Scientist: The target is a polymerase nucleotidyl transferase domain-containing protein from an Actinomycetes bacterium: MDAAIVVGLQKAKAAFPGADLIVFGSQARGSLRPGSDLDVCALFPTLTKDAFELAYDVSTEIHRHLDLALDVVVCDRQQFNARSQETWTLEYQIRAEGVIV

The starting design is a nanobody: QVQLQESGGGLVQPGGSLRLSCAASGSNFEKVPYGWYRQAPGKQRELVAAILGPGARIYADSVKGRFTISRDNAKNTVYLQMNSLKPEDTAVYYCTARDTTTQETYWGQGTQVTVSS

Predicted complex (target, then binder):
């Protein structure tokens, strides 16, 4: 994964104490094409407000540091841990191939 | 104010595809976050997808990889492309626009999507 992306995500992560940002999809697999979206899971310990508002805040903060198209999924840690045990879920894929920033 | 009109709902077989459209009117179409929510009978309304300003999209984990939200600024229209549809996707789908300054949400009337054999 491109070092500039890692640095930009680390800077964005600092605005969300206790959260992890996890890159998945083509960028995590190293198969990035020009114009590809950056797939990010924002994993919070608990969702303290509406998932749309959290996703909006995360997207805005990432864009302060990176000029890339984003696809964002917001999850709480308990549900992520439970769902990632099932091989057919997106959370399983994220756990298996994701890059924690 | 934003006014929203959904179209494109209907009956489709499992594994099929459908594209929902949401015609939007009002100022600053490019700057307003748009979303799709759905509500199945007896369930709470849930966010399906949203498109924020330039270059950011949000998806429910249950639809990521199957559904794609997009916008066409020339037509003032937001789309939800739904692929690999499952019976669990059966719901009324609502287009929404959110004024992030006032936190007000504007809703369309809804369009029914039914996924059944």
């Amino acid at each position: 994964m491109d070092a500039a992306i890692v640095v930009g995500l680390q800077k964005a992560k600092a605005a969300f104490p206790g959260a992890d940002l996890i890159v998945f999809g083509s960028q995590a697999r190293g198969s990035l094409r020009p114009g590809s979206d950056l797939d990010v899971c924002a994993l919070f310990p608990t969702l303290t407000k509406d998932a749309f508002e959290l996703a909006y805040d995360v997207s805005t903060e990432i864009h302060r540091h990176l000029d890339l198209a984003l696809d964002v999924v917001v999850c709480d840690r308990q549900q992520f841990n439970a769902r990632s045990q099932e091989t057919w879920t997106l959370e399983y894929q994220i756990r298996a191939e994701g890059v924690i920033v | 104010q934003v006014q929203l009109q959904e179209s494109g709902g209907g009956l489709v077989q499992p594994g099929g595809s459908l594209r929902l459209s949401c015609a939007a009117s009002g100022s600053n179409f490019e700057k307003v976050p748009y979303g799709w929510y759905r509500q199945a009978p007896g369930k709470q309304r849930e966010l399906v997808a949203a498109i924020l300003g330039p270059g950011a999209r949000i998806y429910a984990d249950s639809v990521k990889g199957r559904f794609t939200i997009s916008r066409d600024n020339a037509k003032n229209t937001v789309y939800l492309q739904m692929n690999s549809l499952k019976p669990e996707d059966t719901a009324v789908y609502y287009c929404t626009a959110r004024d992030t300054t006032t936190q007000e949400t504007y809703w369309g009337q809804g369009t029914q999507v039914t996924v059944s054999s």

How does it sit?

Colleague: Numbering each chain sequentially, binder Gly55, Arg57 and Tyr59 in CDR2 make backbone hydrogen bonds with Leu70 and Val72 on a target strand. Binder Leu47, Ala50, Leu52 and Ile58 surround the target's helical Phe52, with salt bridges nearby. All structures and binding effects here are computed from models of the interface rather than measured.

Scientist: The first step changes alanine 50 to serine and glycine 55 to leucine. The alanine touches target Phe52, and the glycine bonds to target Leu70. What happens?

Colleague: The pair is predicted to destabilize the complex. The model finds no reliable pose, so there are no new contacts to read, and neither edit can be blamed alone.

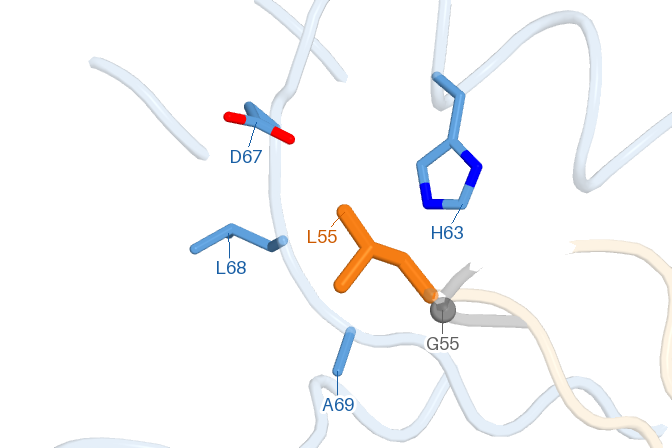
Glycine 55 to leucine near target His63, Asp67, Leu68 and Ala69, with the old side chain gray, the new one orange and target residues blue. Here and below, any dashes link polar atoms that lie close in one sampled model; the description keeps to bonds found in a majority of the models.

Scientist: What about leucine 52 to glutamate? That leucine rests against target Phe52 and Tyr56.

Colleague: The modelled interaction gets weaker, and the pose becomes uncertain. A carboxylate is costly to strip of water, which probably makes it a poor neighbour for two aromatic rings.

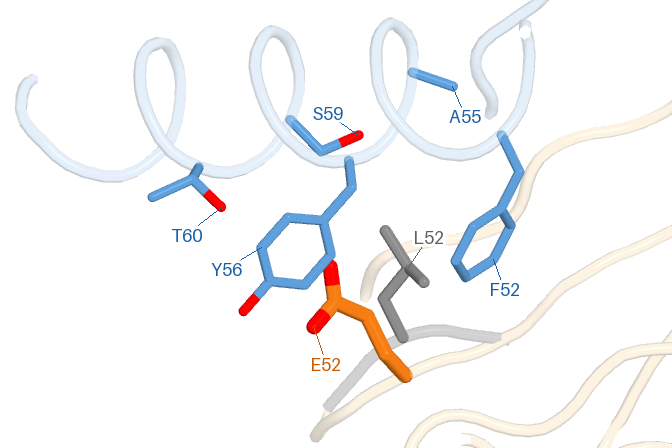
Leucine 52 to glutamate, overlaid on the earlier pose, near target Phe52, Ala55 and Tyr56.

Scientist: Isoleucine 58 contacts target Phe52 and Ala55. How does isoleucine 58 to arginine fare?

Colleague: It is predicted to destabilize the complex, leaving no dependable placement. A long, charged side chain presumably fits badly in this nonpolar space.

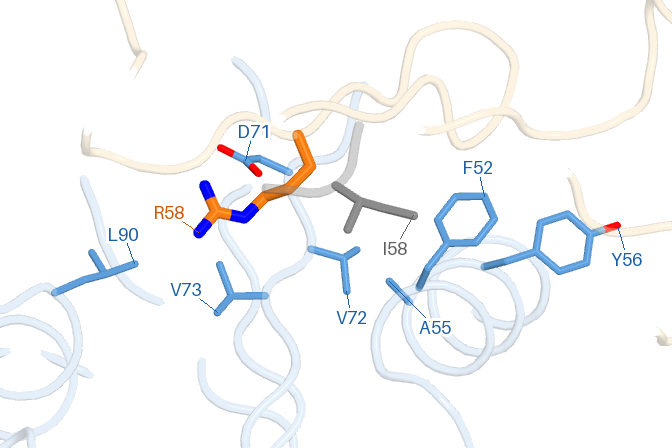
Isoleucine 58 to arginine near target Phe52, Ala55 and Val72.

Scientist: And glycine 55 to isoleucine, at the backbone bond to target Leu70?

Colleague: The modelled interaction weakens, without a trustworthy pose. Isoleucine branches right beside the backbone and might strain the CDR2 turn, while offering nothing polar to nearby target Asp67.

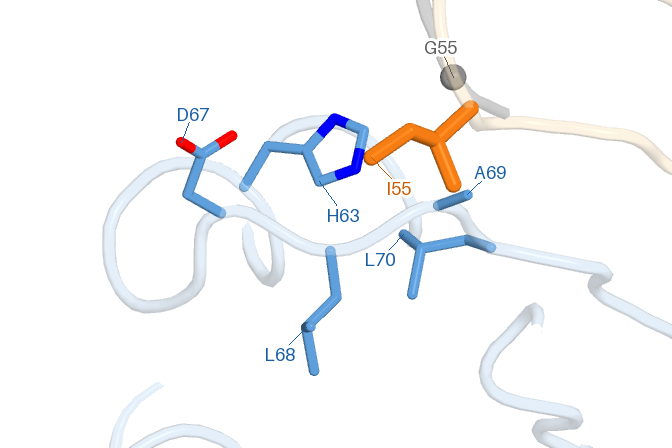
Glycine 55 to isoleucine, overlaid on the earlier pose, near target Asp67, Leu68 and Leu70.

Scientist: Tyrosine 59 pairs its backbone with target Val72. What does tyrosine 59 to isoleucine do?

Colleague: Destabilization is predicted, and the binder's position is unclear. Isoleucine could make the same backbone bond, so that contact doesn't explain it. The ring itself may matter.

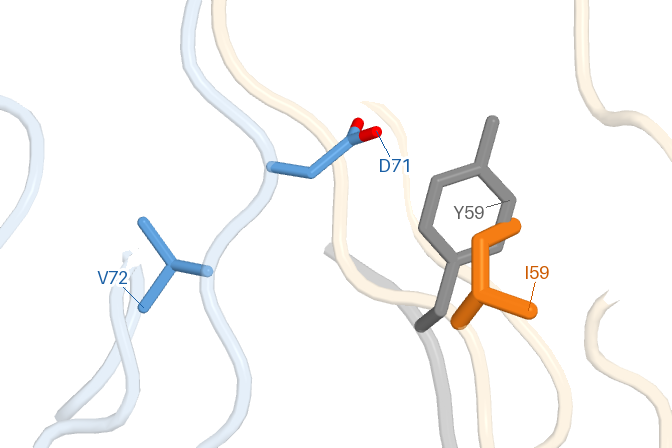
Tyrosine 59 to isoleucine near target Asp71 and Val72.

Scientist: Take alanine 50 to valine, where the methyl group meets target Phe52.

Colleague: That gives a weaker modelled interaction and no settled pose. Valine is also nonpolar, so the likely trouble is limited room beside the ring.

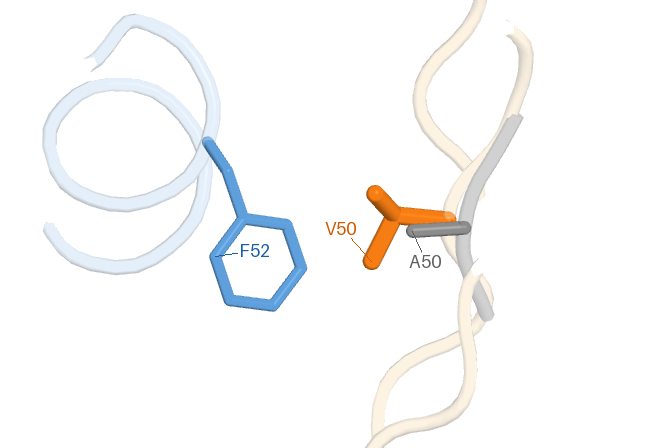
Alanine 50 to valine, overlaid on the earlier pose, beside target Phe52.

Scientist: Alanine 56 only grazes target Ser59, His63 and Leu70. What of alanine 56 to glycine?

Colleague: The edit is predicted to destabilize the complex, and no clear pose emerges. Such light contacts hardly account for that. Glycine may loosen the loop next to the paired strands.

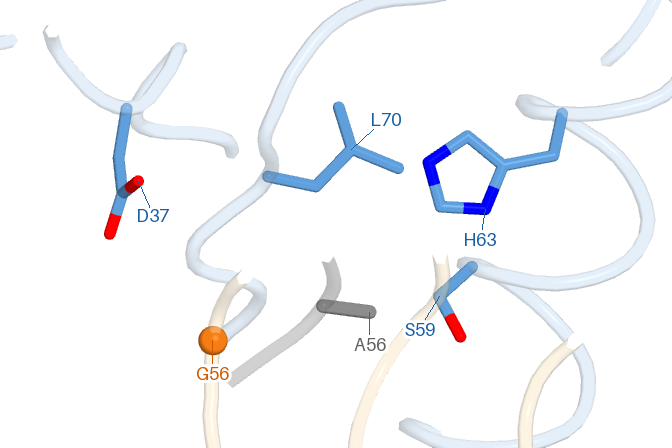
Alanine 56 to glycine near target Ser59, His63 and Leu70.

Scientist: This step combines glycine 55 to isoleucine with isoleucine 58 to leucine, at the contacts with target Leu70 and with Phe52 and Ala55, respectively.

Colleague: The modelled interaction is weaker, with no convincing pose. Ile55 already does that alone, so we learn little about Leu58.

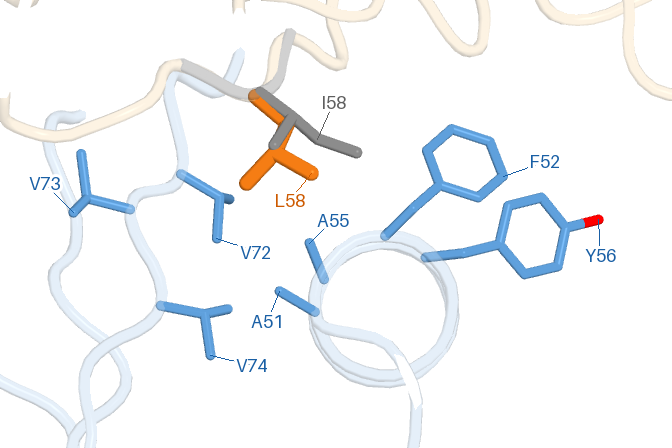
Isoleucine 58 to leucine, overlaid on the earlier pose, near target Phe52, Ala55 and Val72.

Scientist: How about arginine 57 to asparagine? The arginine forms salt bridges with target Asp37 and Asp71, and backbone bonds with Leu70 and Val72.

Colleague: The prediction is a destabilized complex whose arrangement is uncertain. Asparagine is short and neutral, so it cannot supply those salt bridges, which plausibly help hold the strands in register.

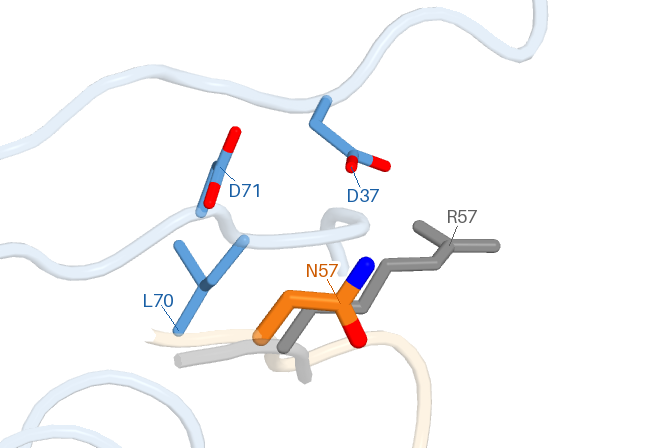
Arginine 57 to asparagine near target Asp37, Leu70 and Asp71.

Scientist: Now isoleucine 58 to valine with arginine 98 to leucine. The isoleucine touches target Phe52 and Ala55, while the arginine, in CDR3, touches Phe52 and forms a salt bridge with Glu53.

Colleague: The modelled interaction is essentially unchanged, so the starting design remains the running best. Val58 contacts target Ala55 and Val72, and Leu98 lies against Phe52 and Tyr56 but gives up the salt bridge. Binder Pro33 and Tyr37 also reach target Phe52, and binder Leu52 reaches Ala55, while binder Lys64 loses Val73. Gains and losses may cancel, but the two edits can't be separated here.

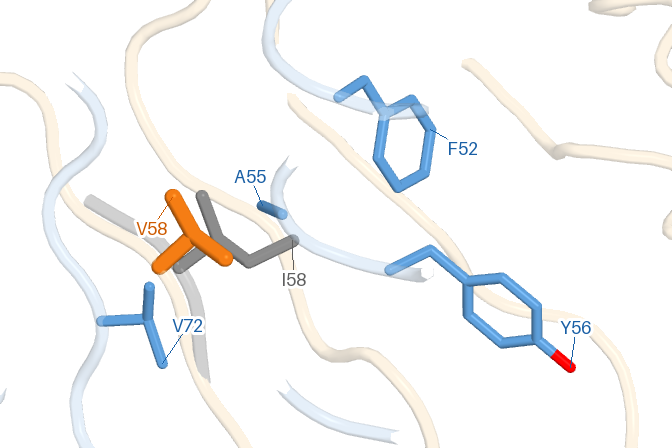
Isoleucine 58 to valine near target Phe52, Ala55 and Val72.

Scientist: What follows from alanine 50 to proline, at the contact with target Phe52?

Colleague: Proline is predicted to destabilize the complex, with the pose unresolved. It removes a backbone hydrogen-bond donor and may distort the binder's strand. Like valine, it also adds bulk where space seems tight.

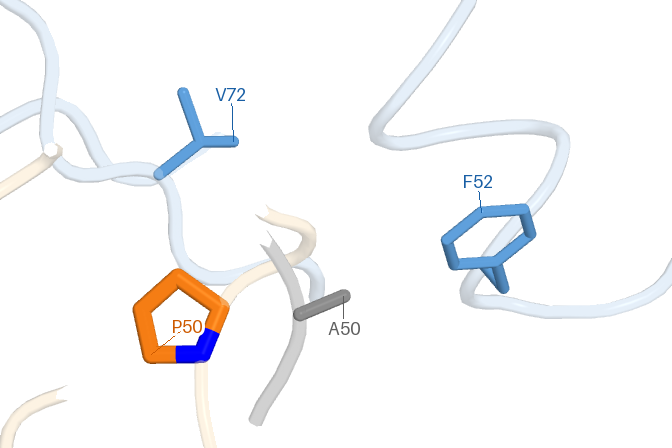
Alanine 50 to proline, overlaid on the earlier pose, near target Phe52 and Val72.

Scientist: And glycine 55 to arginine? The glycine's one contact is its backbone bond to target Leu70.

Colleague: The modelled interaction gets much stronger, and this becomes the running best. Arg55 keeps that bond and lies along the target loop of Asp67, Leu68 and Ala69, forming both a salt bridge and a hydrogen bond to the backbone at Asp67. So a large residue can fit. A flexible chain with a positive tip apparently suits this acidic loop, offering what leucine and isoleucine cannot.

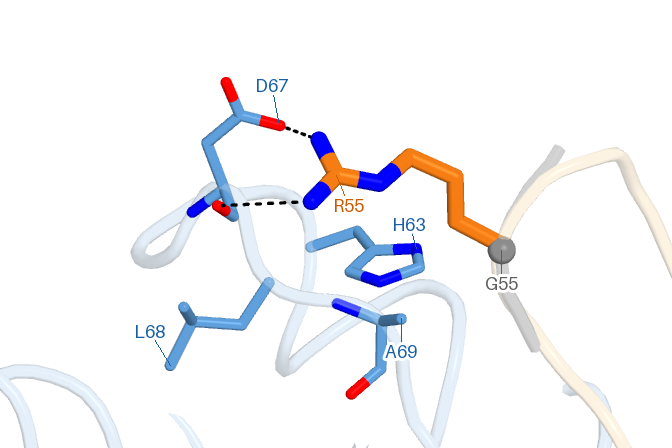
Glycine 55 to arginine near target His63, Asp67, Leu68 and Ala69.

Scientist: With Arg55 in place, tyrosine 59 rests on target Asp71 and bonds to the backbone of Val72. What about tyrosine 59 to asparagine?

Colleague: It is predicted to destabilize the complex, so the tyrosine stays. Asn59 hydrogen-bonds to target Asp71, but the packing and the backbone bond to Val72 are gone. Together with the isoleucine result, this suggests the broad ring helps seat the strand.

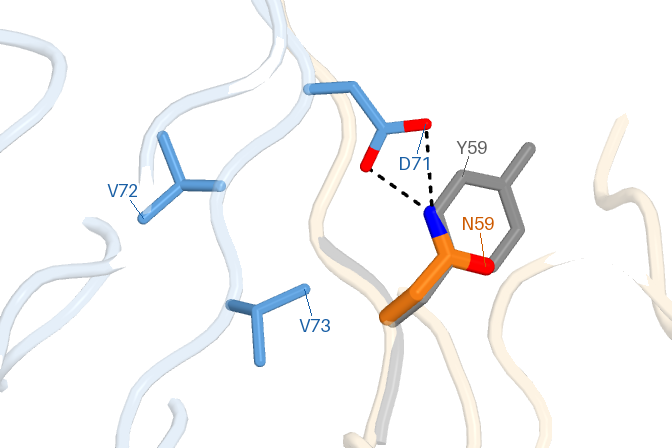
Tyrosine 59 to asparagine near target Asp71, Val72 and Val73.

Scientist: Consider valine 32 to leucine in CDR1, plus glycine 53 to serine in CDR2. Neither original residue touches the target consistently.

Colleague: Together they are predicted to stabilize the complex greatly, and both enter the running best. Leu32 still has no regular contact, and Ser53 just brushes target His63, so the contacts don't explain the gain. The loops may be better supported, but neither edit can take the credit alone.

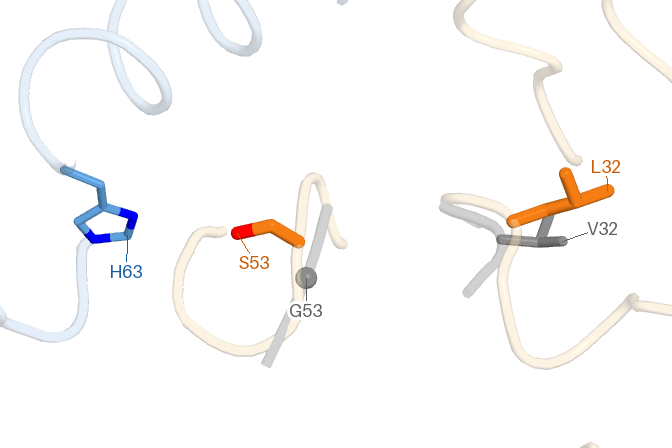
Glycine 53 to serine and valine 32 to leucine, with target His63.

Scientist: In this running best, isoleucine 58 contacts target Ala51 and Ala55. What does isoleucine 58 to valine do by itself?

Colleague: The modelled interaction gets stronger, and valine is carried forward. It sits against target Ala55 and Val72, while binder Tyr37 gains contact with target Asp50. The smaller side chain may nest better between helix and strand. The leucine at 98 might have masked this benefit earlier, although the rest of the binder has changed too.

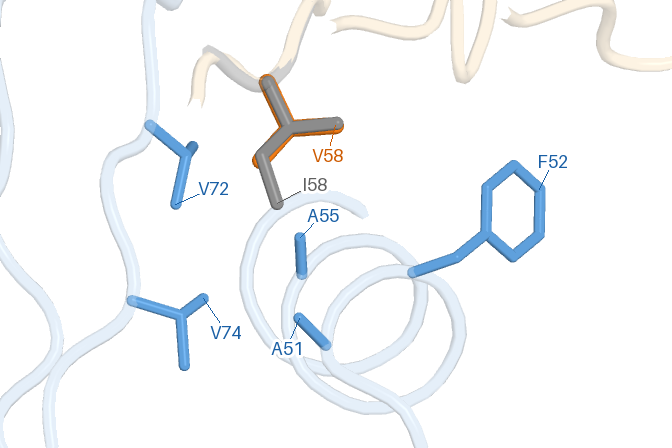
Isoleucine 58 to valine near target Ala51, Ala55 and Val72.

Scientist: What about leucine 52 to tyrosine with arginine 57 to lysine? The leucine touches target Phe52, Ala55 and Tyr56. The arginine bridges Asp37 and Asp71 and pairs its backbone with Leu70 and Val72.

Colleague: The pair is predicted to destabilize the complex severely, with no credible pose, so neither is kept. Tyrosine may crowd the helix, and lysine may span two aspartates less well than arginine's forked tip. Either or both could be responsible.

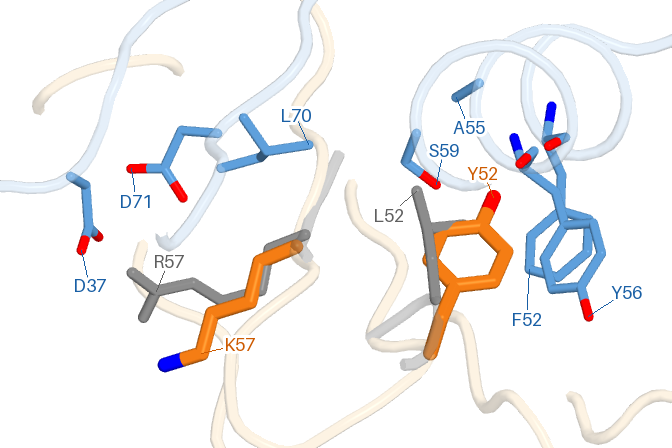
Leucine 52 to tyrosine and arginine 57 to lysine, overlaid on the earlier pose, near target Asp37, Phe52, Tyr56 and Asp71.

Scientist: Which design comes out best overall?

Colleague: The one carrying valine 32 to leucine, glycine 53 to serine, glycine 55 to arginine and isoleucine 58 to valine. Its interface is confidently modelled, and its predicted interaction is far stronger than at the start.

Its sequence is: QVQLQESGGGLVQPGGSLRLSCAASGSNFEKLPYGWYRQAPGKQRELVAAILSPRARVYADSVKGRFTISRDNAKNTVYLQMNSLKPEDTAVYYCTARDTTTQETYWGQGTQVTVSS

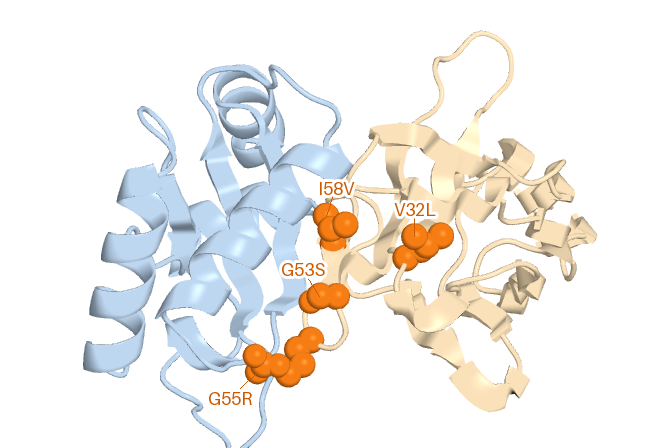
The whole final complex, with the target pale blue, the binder pale orange and side chains that differ from the start as orange spheres.

Scientist: So what does this target want from a binder?

Colleague: The predictions favor a CDR2 that pairs with target Leu70 and Val72 through binder positions 55, 57 and 59. They favor arginine at 55 for target Asp67, arginine at 57 for Asp37 and Asp71, and tyrosine at 59. Against the helix bearing target Phe52, Ala55 and Tyr56, they favor closely fitting nonpolar side chains: alanine at 50, leucine at 52 and valine at 58. Alanine at 56 and the Leu32 and Ser53 pair are also preferred, for less clear reasons.

Further salt bridges join binder Lys64 to target Asp39 and Asp71, Asp61 to Arg83, and Arg98 to Asp50 and Glu53, though no step isolates their value. The predictions argue against charge at binder positions 52 and 58, bulk or proline at 50, a branched nonpolar residue at 55, glycine at 56, and giving up the arginine at 57 or the ring at 59.